Mutating a nanobody against a Streptomyces I36 peptidase inhibitor

The target, a Streptomyces protein of peptidase inhibitor family I36 or possibly one domain of it: MALLPTPANAAASAWSCPVGDFCAYTGDNGAGSRCNWTGDDPDWTNGLIVCGWAAGTRVQSVFNNGTTGAPVSAYTATSYGGTKVFCLARGSQLNLSGVGTYLRSHTWDC

The starting nanobody: QVQLVESGGGLVQVGGSLRLSCVVSGSDFSIYYMGWYRQAPGKRREMVADISGSGNPYYAGSVKGRFTISRDNAKKTSYLQMNNVKPEDTGVYYCRLGRQGAYWGQGTQVTVSS

The predicted pose of the binder on its target:
């Protein structure tokens, strides 16, 4: 039913993020393609979690939907290198400035 | 309840070797990165090495070629083999489970004597 929370095209795209995860999106306001993580990841393009768009597409928004109170830091290079773009508190939803930024790693710590 | 217990720290001479261990209990292990960090007096804690659940390692430039991180998923244990140690390797070494939350060991002291 269109008023139920299950209409896939209307309600599900806004800041959808599994409880306990950090989420990154290719559009503003939690829109577009999403990648999400329950733990740290020193290389978004490698390992157990591979974010298929990360190498070619800028991040436009992020959401810390964690459950422990831990913040998230994200970085423009692998291995927590390059520029630390944000320290995102639990529960925060953030649109990155301008055209967004390529991100390649994050840790659940600032 | 998640616990991380480091062991193997101590005094080591310049150019020597030391192996650190970190045993994790109370958590899934194989799906998370394991990290080793260190903190020297007056400095911020810095990443030394990280290793994926499948065994892919990452190193800080200052230790690459000298230190080796490994893990044994069956034992929920991570290891840091420190070779050719230098005075600047002195510090408290912490393991980290790369899971959401504050999952650190209590630290183990490594002191490199000349």
């Amino acid at each position: 039913m269109a008023l139920l929370p299950t209409p896939a095209n209307a309600a599900a795209s806004a800041w959808s993020c599994p409880v306990g995860d950090f989420c990154a999106y290719t559009g503003d306001n939690g829109a577009g393609s999403r990648c999400n993580w329950t733990g740290d990841d020193p290389d978004w393009t490698n390992g157990l979690i591979v974010c298929g768009w990360a190498a070619g597409t800028r991040v436009q928004s992020v959401f810390n939907n964690g459950t422990t109170g831990a913040p998230v830091s994200a970085y423009t290079a692998t291995s927590y290198g390059g520029t630390k773009v944000f320290c995102l508190a639990r529960g925060s939803q953030l649109n990155l400035s301008g055209v967004g930024t390529y991100l390649r790693s994050h840790t659940w710590d600032c | 309840q998640v616990q991380l217990v480091e062991s193997g720290g101590g005094l080591v001479q310049v150019g020597g070797s030391l192996r650190l261990s970190c045993v994790v209990s109370g958590s899934d292990f194989s799906i998370y990165y394991m990290g080793w960090y260190r903190q020297a007096p007056g400095k911020r804690r810095e990443m030394v090495a990280d290793i994926s659940g499948s065994g892919n390692p990452y190193y800080a430039g200052s230790v690459k070629g000298r230190f080796t991180i490994s893990r044994d998923n069956a034992k929920k244990t991570s290891y840091l083999q420190m070779n050719n140690v230098k005075p600047e390797d002195t510090g408290v070494y912490y393991c980290r489970l790369g899971r959401q939350g504050a999952y650190w060991g209590q630290g183990t002291q490594v002191t490199v004597s000349s």

The site lay mostly on target loops, especially Thr38 to Asp43, Asn46 to Ile49, Thr67 to Ala70, Ser79 to Tyr80, and the residues around Gly20 and Trp108. The nanobody met it chiefly through its three binding loops, CDR1, CDR2 and CDR3. Residues are numbered sequentially along each chain, not by an antibody scheme.

All structures and changes in binding described here were computed, not measured. Each mutant was made from the best design so far, called the baseline, and compared with it. Mutations always refer to the nanobody.

1. The mutation p.Asp50His replaced a CDR2 aspartate that hydrogen-bonded to target Tyr80. The mutant outperformed the starting design in silico and became the baseline. His50 packed against target Pro42 and hydrogen-bonded to Ser79. Its ring probably suited the proline surface, and shedding a negative charge may have helped near the target's aspartate-rich loop.

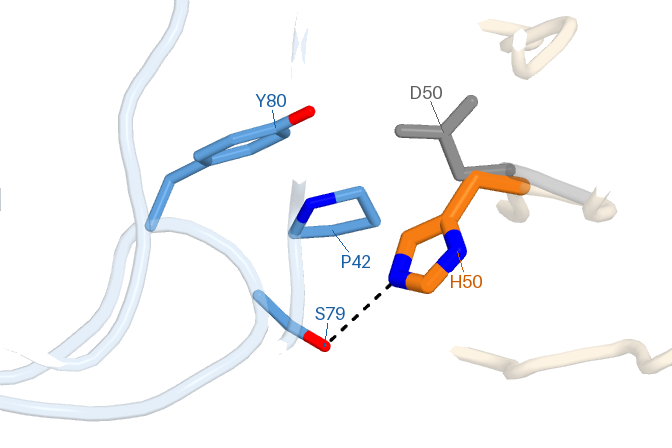
The p.Asp50His site with target Pro42, Ser79 and Tyr80; close-ups show the old side chain in gray, the new one in orange and target residues in blue. Dashes in these pictures mark polar contacts in a single prediction; the text counts only contacts that most of the models share.

2. In p.Tyr33Phe/p.Gly98Ser, CDR1 lost a tyrosine that rested on target Pro42, and CDR3 a glycine that made a backbone-to-backbone hydrogen bond with target Asp40. This pair underperformed by a wide margin in silico. Ser98 hydrogen-bonded to Asp40, but Phe33 lay against target Gly39 instead. His50 lost its bond to target Ser79, and Gln100 lost its bonds to the backbone of target Thr67 and Thr68. New packing elsewhere, including on target Tyr80, apparently did not compensate.

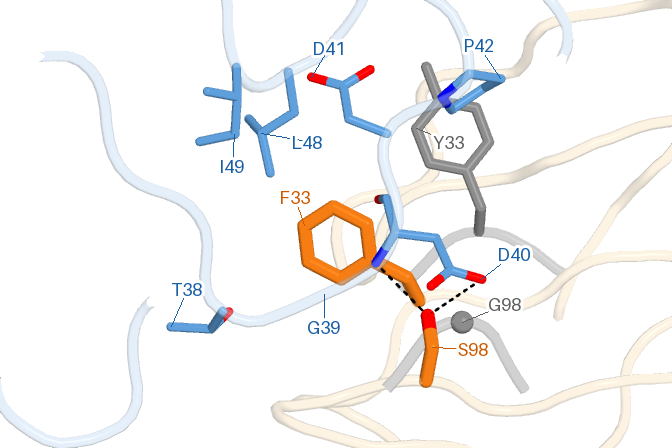
The p.Tyr33Phe/p.Gly98Ser sites with target Thr38 to Pro42, Leu48 and Ile49.

3. The mutant p.Arg96Lys/p.Gly98Pro altered both CDR3 links to target Asp40: the backbone bond of Gly98 and the salt bridge of Arg96, which also bonded to the backbone of target Trp108. In silico it greatly underperformed, and no reliable binding arrangement emerged. Proline lacks a backbone NH, and lysine cannot reproduce arginine's spread of hydrogen bonds, so either could have been responsible.

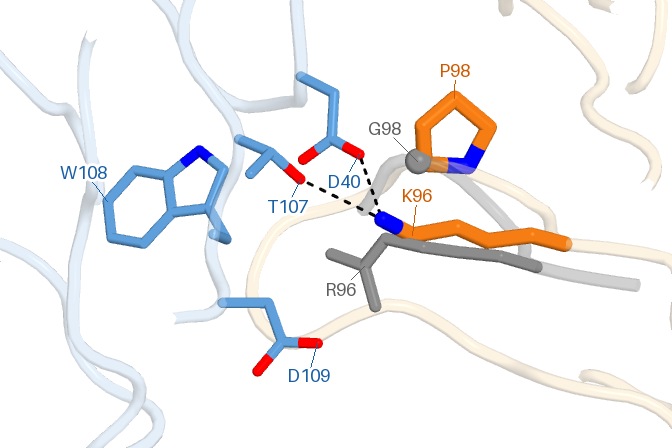
The p.Arg96Lys/p.Gly98Pro sites with target Asp40, Thr107, Trp108 and Asp109.

4. With p.Arg99Tyr, an aromatic ring replaced a CDR3 arginine that only grazed target Gly39 and Trp108. The mutant fell far short of the baseline in silico, and its position on the target was uncertain. Such faint contacts did not explain so large a loss.

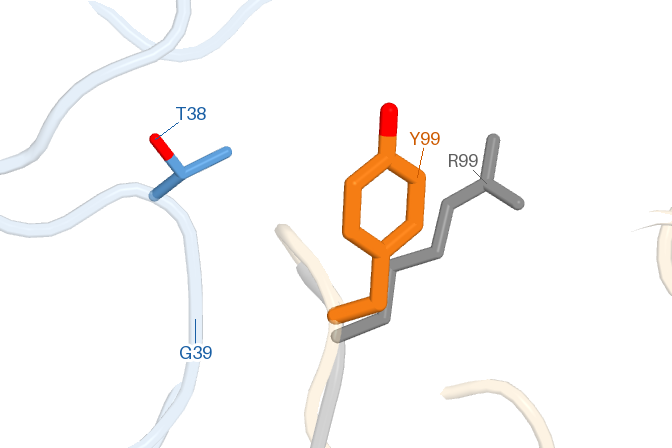
The p.Arg99Tyr site with target Thr38 and Gly39.

5. The mutation p.Gly98Ser, on its own, added a small side chain where the nanobody's backbone bonded to that of target Asp40. It underperformed severely in silico, leaving no trustworthy model of the complex. Serine alone was therefore enough to harm this baseline, perhaps because the loop relied on glycine's flexibility to approach so closely.

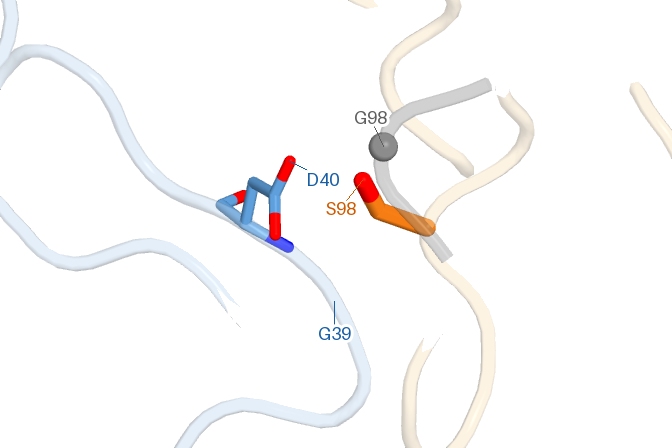
The p.Gly98Ser site with target Gly39 and Asp40.

6. Two glycines changed in p.Gly53Tyr/p.Gly98Leu: one in CDR2 that brushed target Leu48, and the CDR3 partner of target Asp40. The result was heavy underperformance in silico, with no dependable placement. Both replacements were bulky, and crowding at either site was plausible.

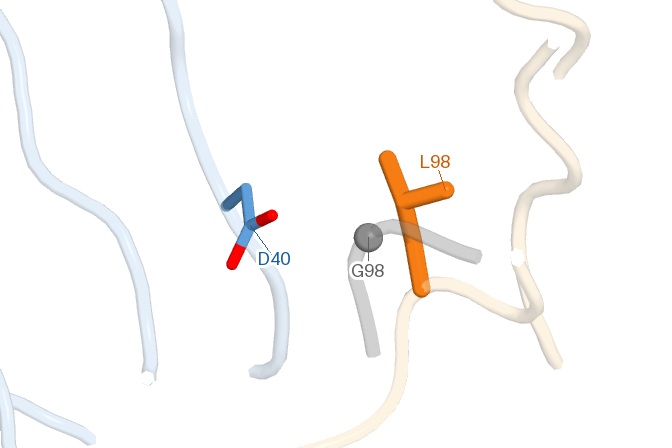
The p.Gly98Leu site with target Asp40.

7. The mutant p.Gly98Ser/p.Gln100Arg/p.Gly101Gln changed Gly98, beside target Asp40, and two more CDR3 residues. Gln100 had bonded to target Gly20, Thr67 and Thr68 and packed on Gly66, Thr68 and Trp108, while Gly101 skimmed target Thr68, Ala70 and Trp108. It roughly matched the baseline in silico and was not kept. Ser98 bonded to target Asp40, Arg100 packed on target Gly20 and used its backbone to bond to Thr38 and Thr68, and Gln101 also bonded to Thr68. Arg96 traded its bond to target Trp108 for a salt bridge with Asp109. Since serine alone had been so costly, the other two mutations seemed to offset it.

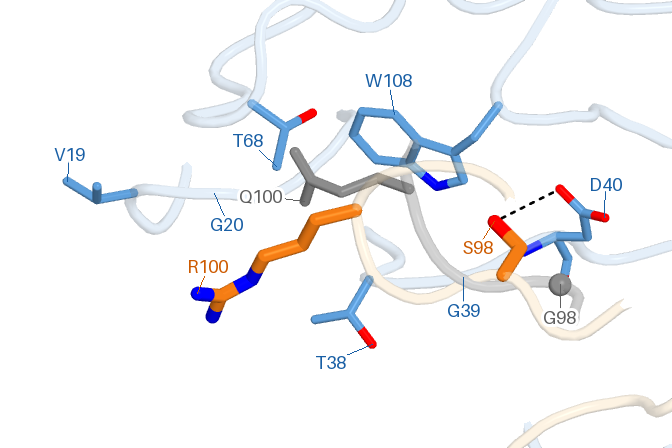
The p.Gln100Arg and p.Gly98Ser sites with target Val19, Gly20, Thr38, Gly39, Asp40, Thr68 and Trp108.

8. In p.Gly98Ile/p.Gln100Glu, isoleucine replaced the glycine at target Asp40, and glutamate replaced the glutamine bonded to target Gly20, Thr67 and Thr68. The baseline outperformed it by far in silico, and the mutant could not be placed with confidence. Isoleucine may have crowded the backbone pairing, while glutamate's side chain could not donate hydrogen bonds and brought negative charge toward an acidic site.

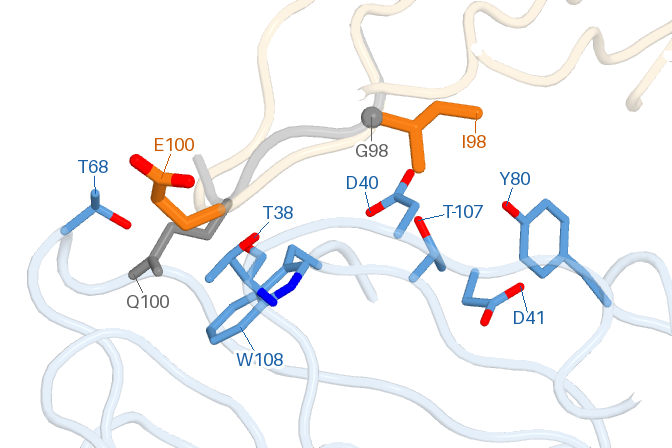
The p.Gln100Glu/p.Gly98Ile variant laid onto the earlier design's pose, with target Thr38, Asp40, Asp41, Thr68, Tyr80, Thr107 and Trp108.

9. The mutation p.Gly101Val filled out the glycine that lay lightly against target Thr68, Ala70 and Trp108. It underperformed sharply in silico, without a convincing bound structure. Glutamine had been accommodated here in mutant 7, so valine's branching next to the backbone, or its lack of polarity, was a likelier problem than size.

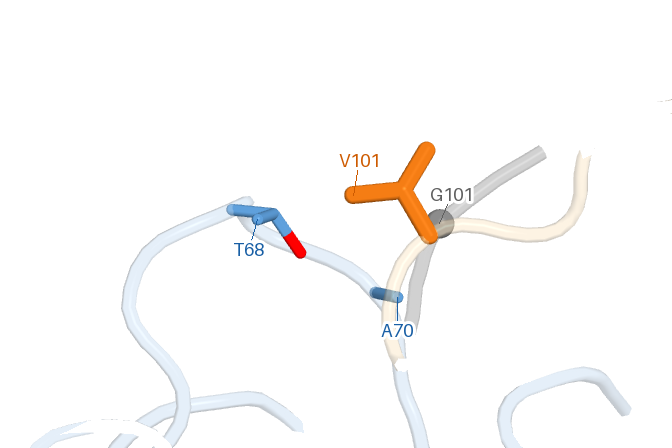
The p.Gly101Val site with target Thr68 and Ala70.

10. The mutant p.Ser54Asn/p.Gln100Arg/p.Gly101Gln changed a CDR2 serine at the fringe of target Leu48, along with the two CDR3 residues beside target Thr68. It outperformed the baseline in silico, and all three mutations were carried forward. Asn54 packed on target Leu48 and Gln101 on target Thr68. Arg100 packed on target Gly20 and Thr38 and bonded to both, as well as to Thr68. Arg96 again exchanged target Trp108 for Asp109, while Ala102 paired its backbone with that of Trp108. The CDR3 pair probably helped, now with Gly98 intact, but its share could not be separated from that of Asn54.

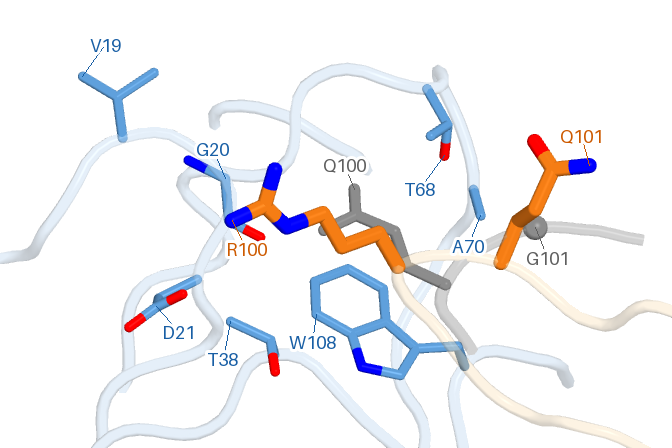
The p.Gln100Arg and p.Gly101Gln sites with target Val19, Gly20, Asp21, Thr38, Thr68, Ala70 and Trp108.

11. In p.Gly53Tyr/p.Gln101Leu, the glycine near target Leu48 gained a ring, and the glutamine resting on target Thr68 became nonpolar. In silico the mutant underperformed drastically, and its binding mode was unresolved. Tyr53 had also been part of mutant 6, and Leu101 echoed the branched, nonpolar valine of mutant 9, so both were suspects.

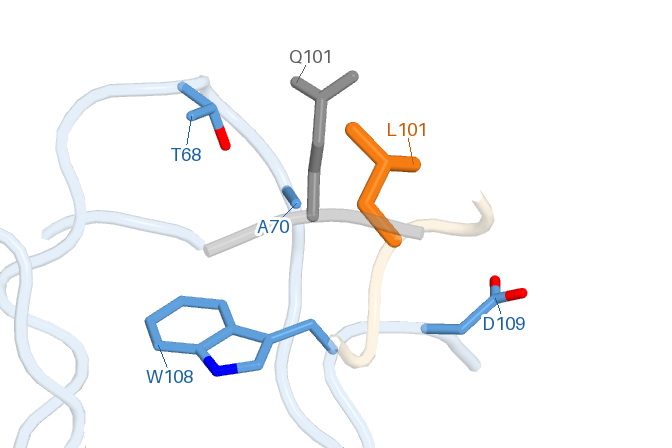
The p.Gln101Leu variant laid onto the earlier design's pose, with target Thr68, Ala70, Trp108 and Asp109.

12. The mutant p.Asn56Ile/p.Arg99Tyr replaced two peripheral residues, Asn56 of CDR2 near target Asn46 and Gly47, and Arg99 near target Thr38 and Gly39. Outperforming the baseline in silico, it took its place. Ile56 packed on target Asn46 and Tyr99 on target Thr38. Asn54 reached target Gly47, although Arg100 stopped packing on target Gly20. Tyr99 had been very costly in mutant 4, so its effect evidently depended on context. Arg100 may now have supplied the positive charge that Arg99 gave up, or Ile56 may have carried the gain.

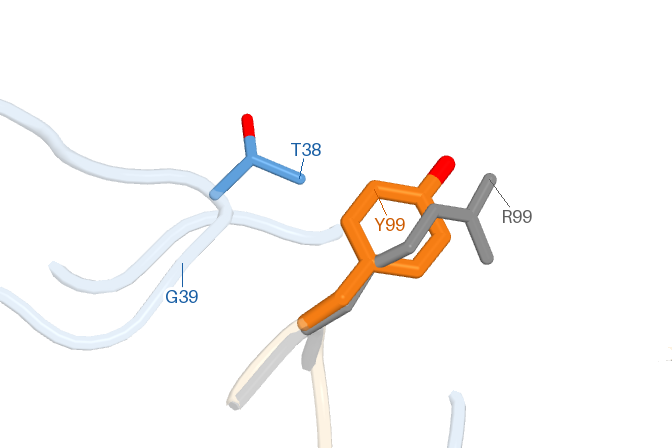
The p.Arg99Tyr site with target Thr38 and Gly39.

13. With p.Asn54Ser/p.Ile56Asn/p.Arg100Glu, two CDR2 residues that packed on target Asn46, Gly47 and Leu48 reverted, and the arginine against target Thr38 and Thr68 reversed its charge. A large drop followed in silico, with no credible pose. Ser54 and Asn56 had both been tolerated earlier, which pointed toward repulsion between Glu100 and the acidic target, though glutamate was never tested alone.

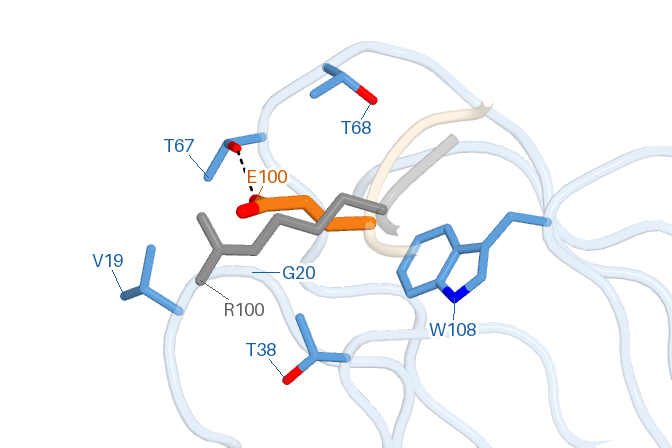
The p.Arg100Glu site with target Val19, Gly20, Thr38, Thr67, Thr68 and Trp108.

14. The mutation p.Gly53Val put a branched side chain on the glycine at the edge of target Leu48. This mutant underperformed markedly in silico. Val53 still hardly reached Leu48, and the nanobody shifted: Tyr32 came away from target Thr38 and Gly39, and Asn54 from target Gly47. The side chain probably disturbed how the loops sat while adding little contact.

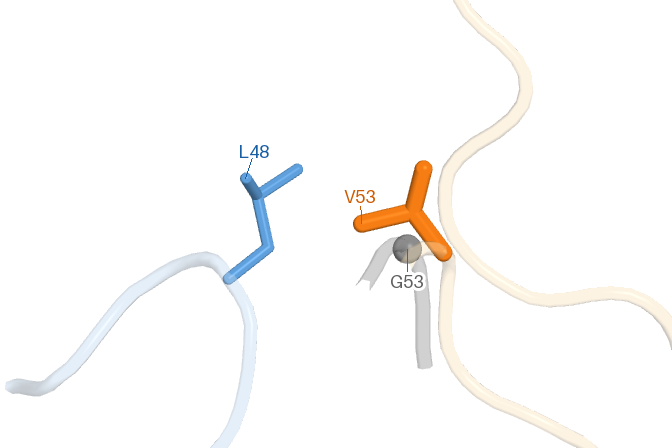
The p.Gly53Val site with target Leu48.

15. The mutation p.Gly53Ala added only a methyl group at the same spot beside target Leu48. It underperformed in silico, though less than valine had. Ala53 packed on Leu48 and Arg100 regained target Gly20, but Tyr32 lost target Thr38. The trend suggested that this position needed glycine's small size or backbone freedom more than an extra contact.

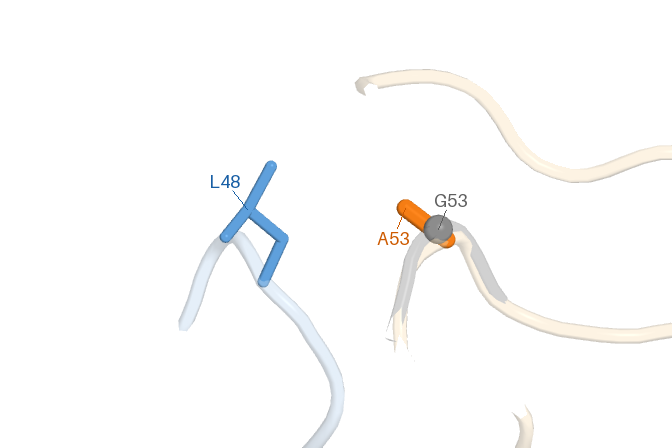
The p.Gly53Ala site with target Leu48.

16. In p.Ile56Val/p.Arg96Gly, the residue on target Asn46 was shortened, and the arginine that bridged target Asp40 and Asp109 and bonded to Thr107 lost its side chain. The mutant trailed far behind in silico, and the complex could not be modelled reliably. Losing the salt bridges was the likelier cause, since the change at position 56 was conservative.

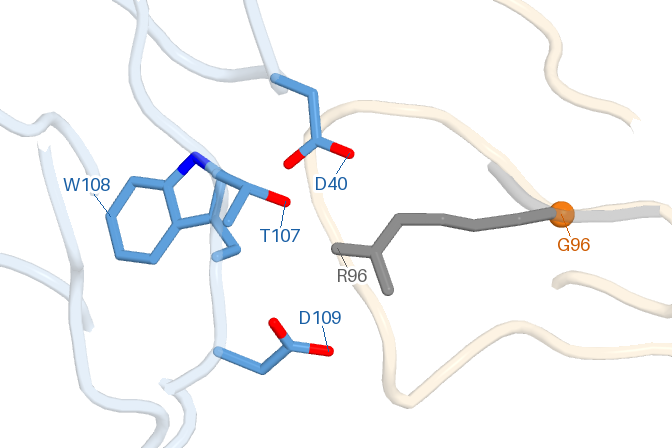
The p.Arg96Gly variant laid onto the earlier design's pose, with target Asp40, Thr107, Trp108 and Asp109.

17. The mutant p.Ile31Tyr/p.Met34Val changed two CDR1 residues: Ile31 just reached target Leu48, and Met34 had no consistent target contact. It outperformed the baseline in silico, and both mutations were kept. Tyr31 packed on target Ile49, Tyr32 gained a hydrogen bond to target Thr38, and Arg100 packed on and bonded to target Gly20. The larger ring plausibly covered more hydrophobic surface, although Val34, still without a steady contact, might have helped by adjusting the loop.

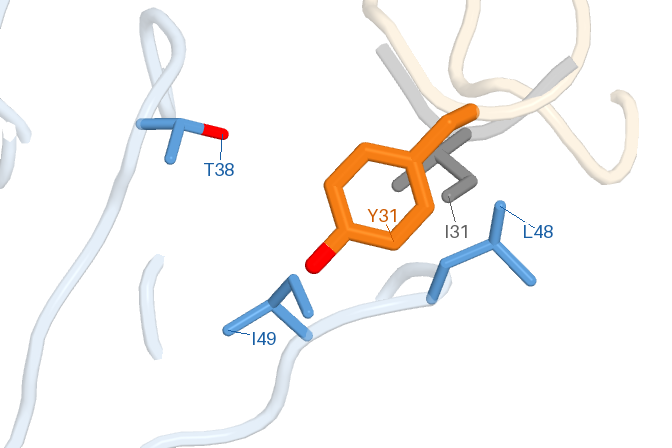
The p.Ile31Tyr site with target Thr38, Leu48 and Ile49.

Mutant 17 was the best design overall. It carried p.Ile31Tyr/p.Met34Val/p.Asp50His/p.Ser54Asn/p.Asn56Ile/p.Arg99Tyr/p.Gln100Arg/p.Gly101Gln, had a confidently predicted interface, and far outperformed the starting nanobody in silico.

Its sequence: QVQLVESGGGLVQVGGSLRLSCVVSGSDFSYYYVGWYRQAPGKRREMVAHISGNGIPYYAGSVKGRFTISRDNAKKTSYLQMNNVKPEDTGVYYCRLGYRQAYWGQGTQVTVSS

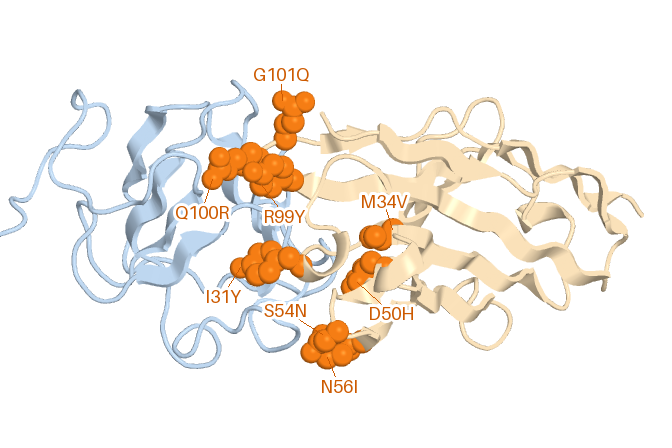
The final complex, with the target in pale blue, the nanobody in pale orange and side chains that differ from the start as orange spheres.

For this target, the predictions favored an interface centered on CDR3. Arg96 linked target Asp40, Thr107 and Asp109, while Gly98 and Ala102 paired their backbones with target Asp40 and Trp108. Arg100 lay against target Gly20 and Thr38, and the polar Gln101 against target Thr68. Around this center they favored rings: Tyr31 on target Ile49, Tyr32 on target Thr38 and Gly39, Tyr33 on target Asp41 and Pro42, His50 on target Pro42 and Ser79, and Tyr58 on Ser79. Tyr99 suited target Thr38, but only in the later background. Asn54 covered target Gly47 and Leu48, whereas Ile56 was not among the final design's main contacts. Of the retained mutations, only His50 was shown to help by itself.

The predictions disfavored every side chain tried at nanobody position 53 and most changes at 98, where even serine was tolerated only alongside Arg100 and Gln101. Mutants that replaced Arg96, put glutamate at 100 or put a branched nonpolar residue at 101 also fared poorly, though most carried other mutations. The modelled preference was for positive charge toward the target's aspartates, rings along its loops, and glycine kept at positions 53 and 98.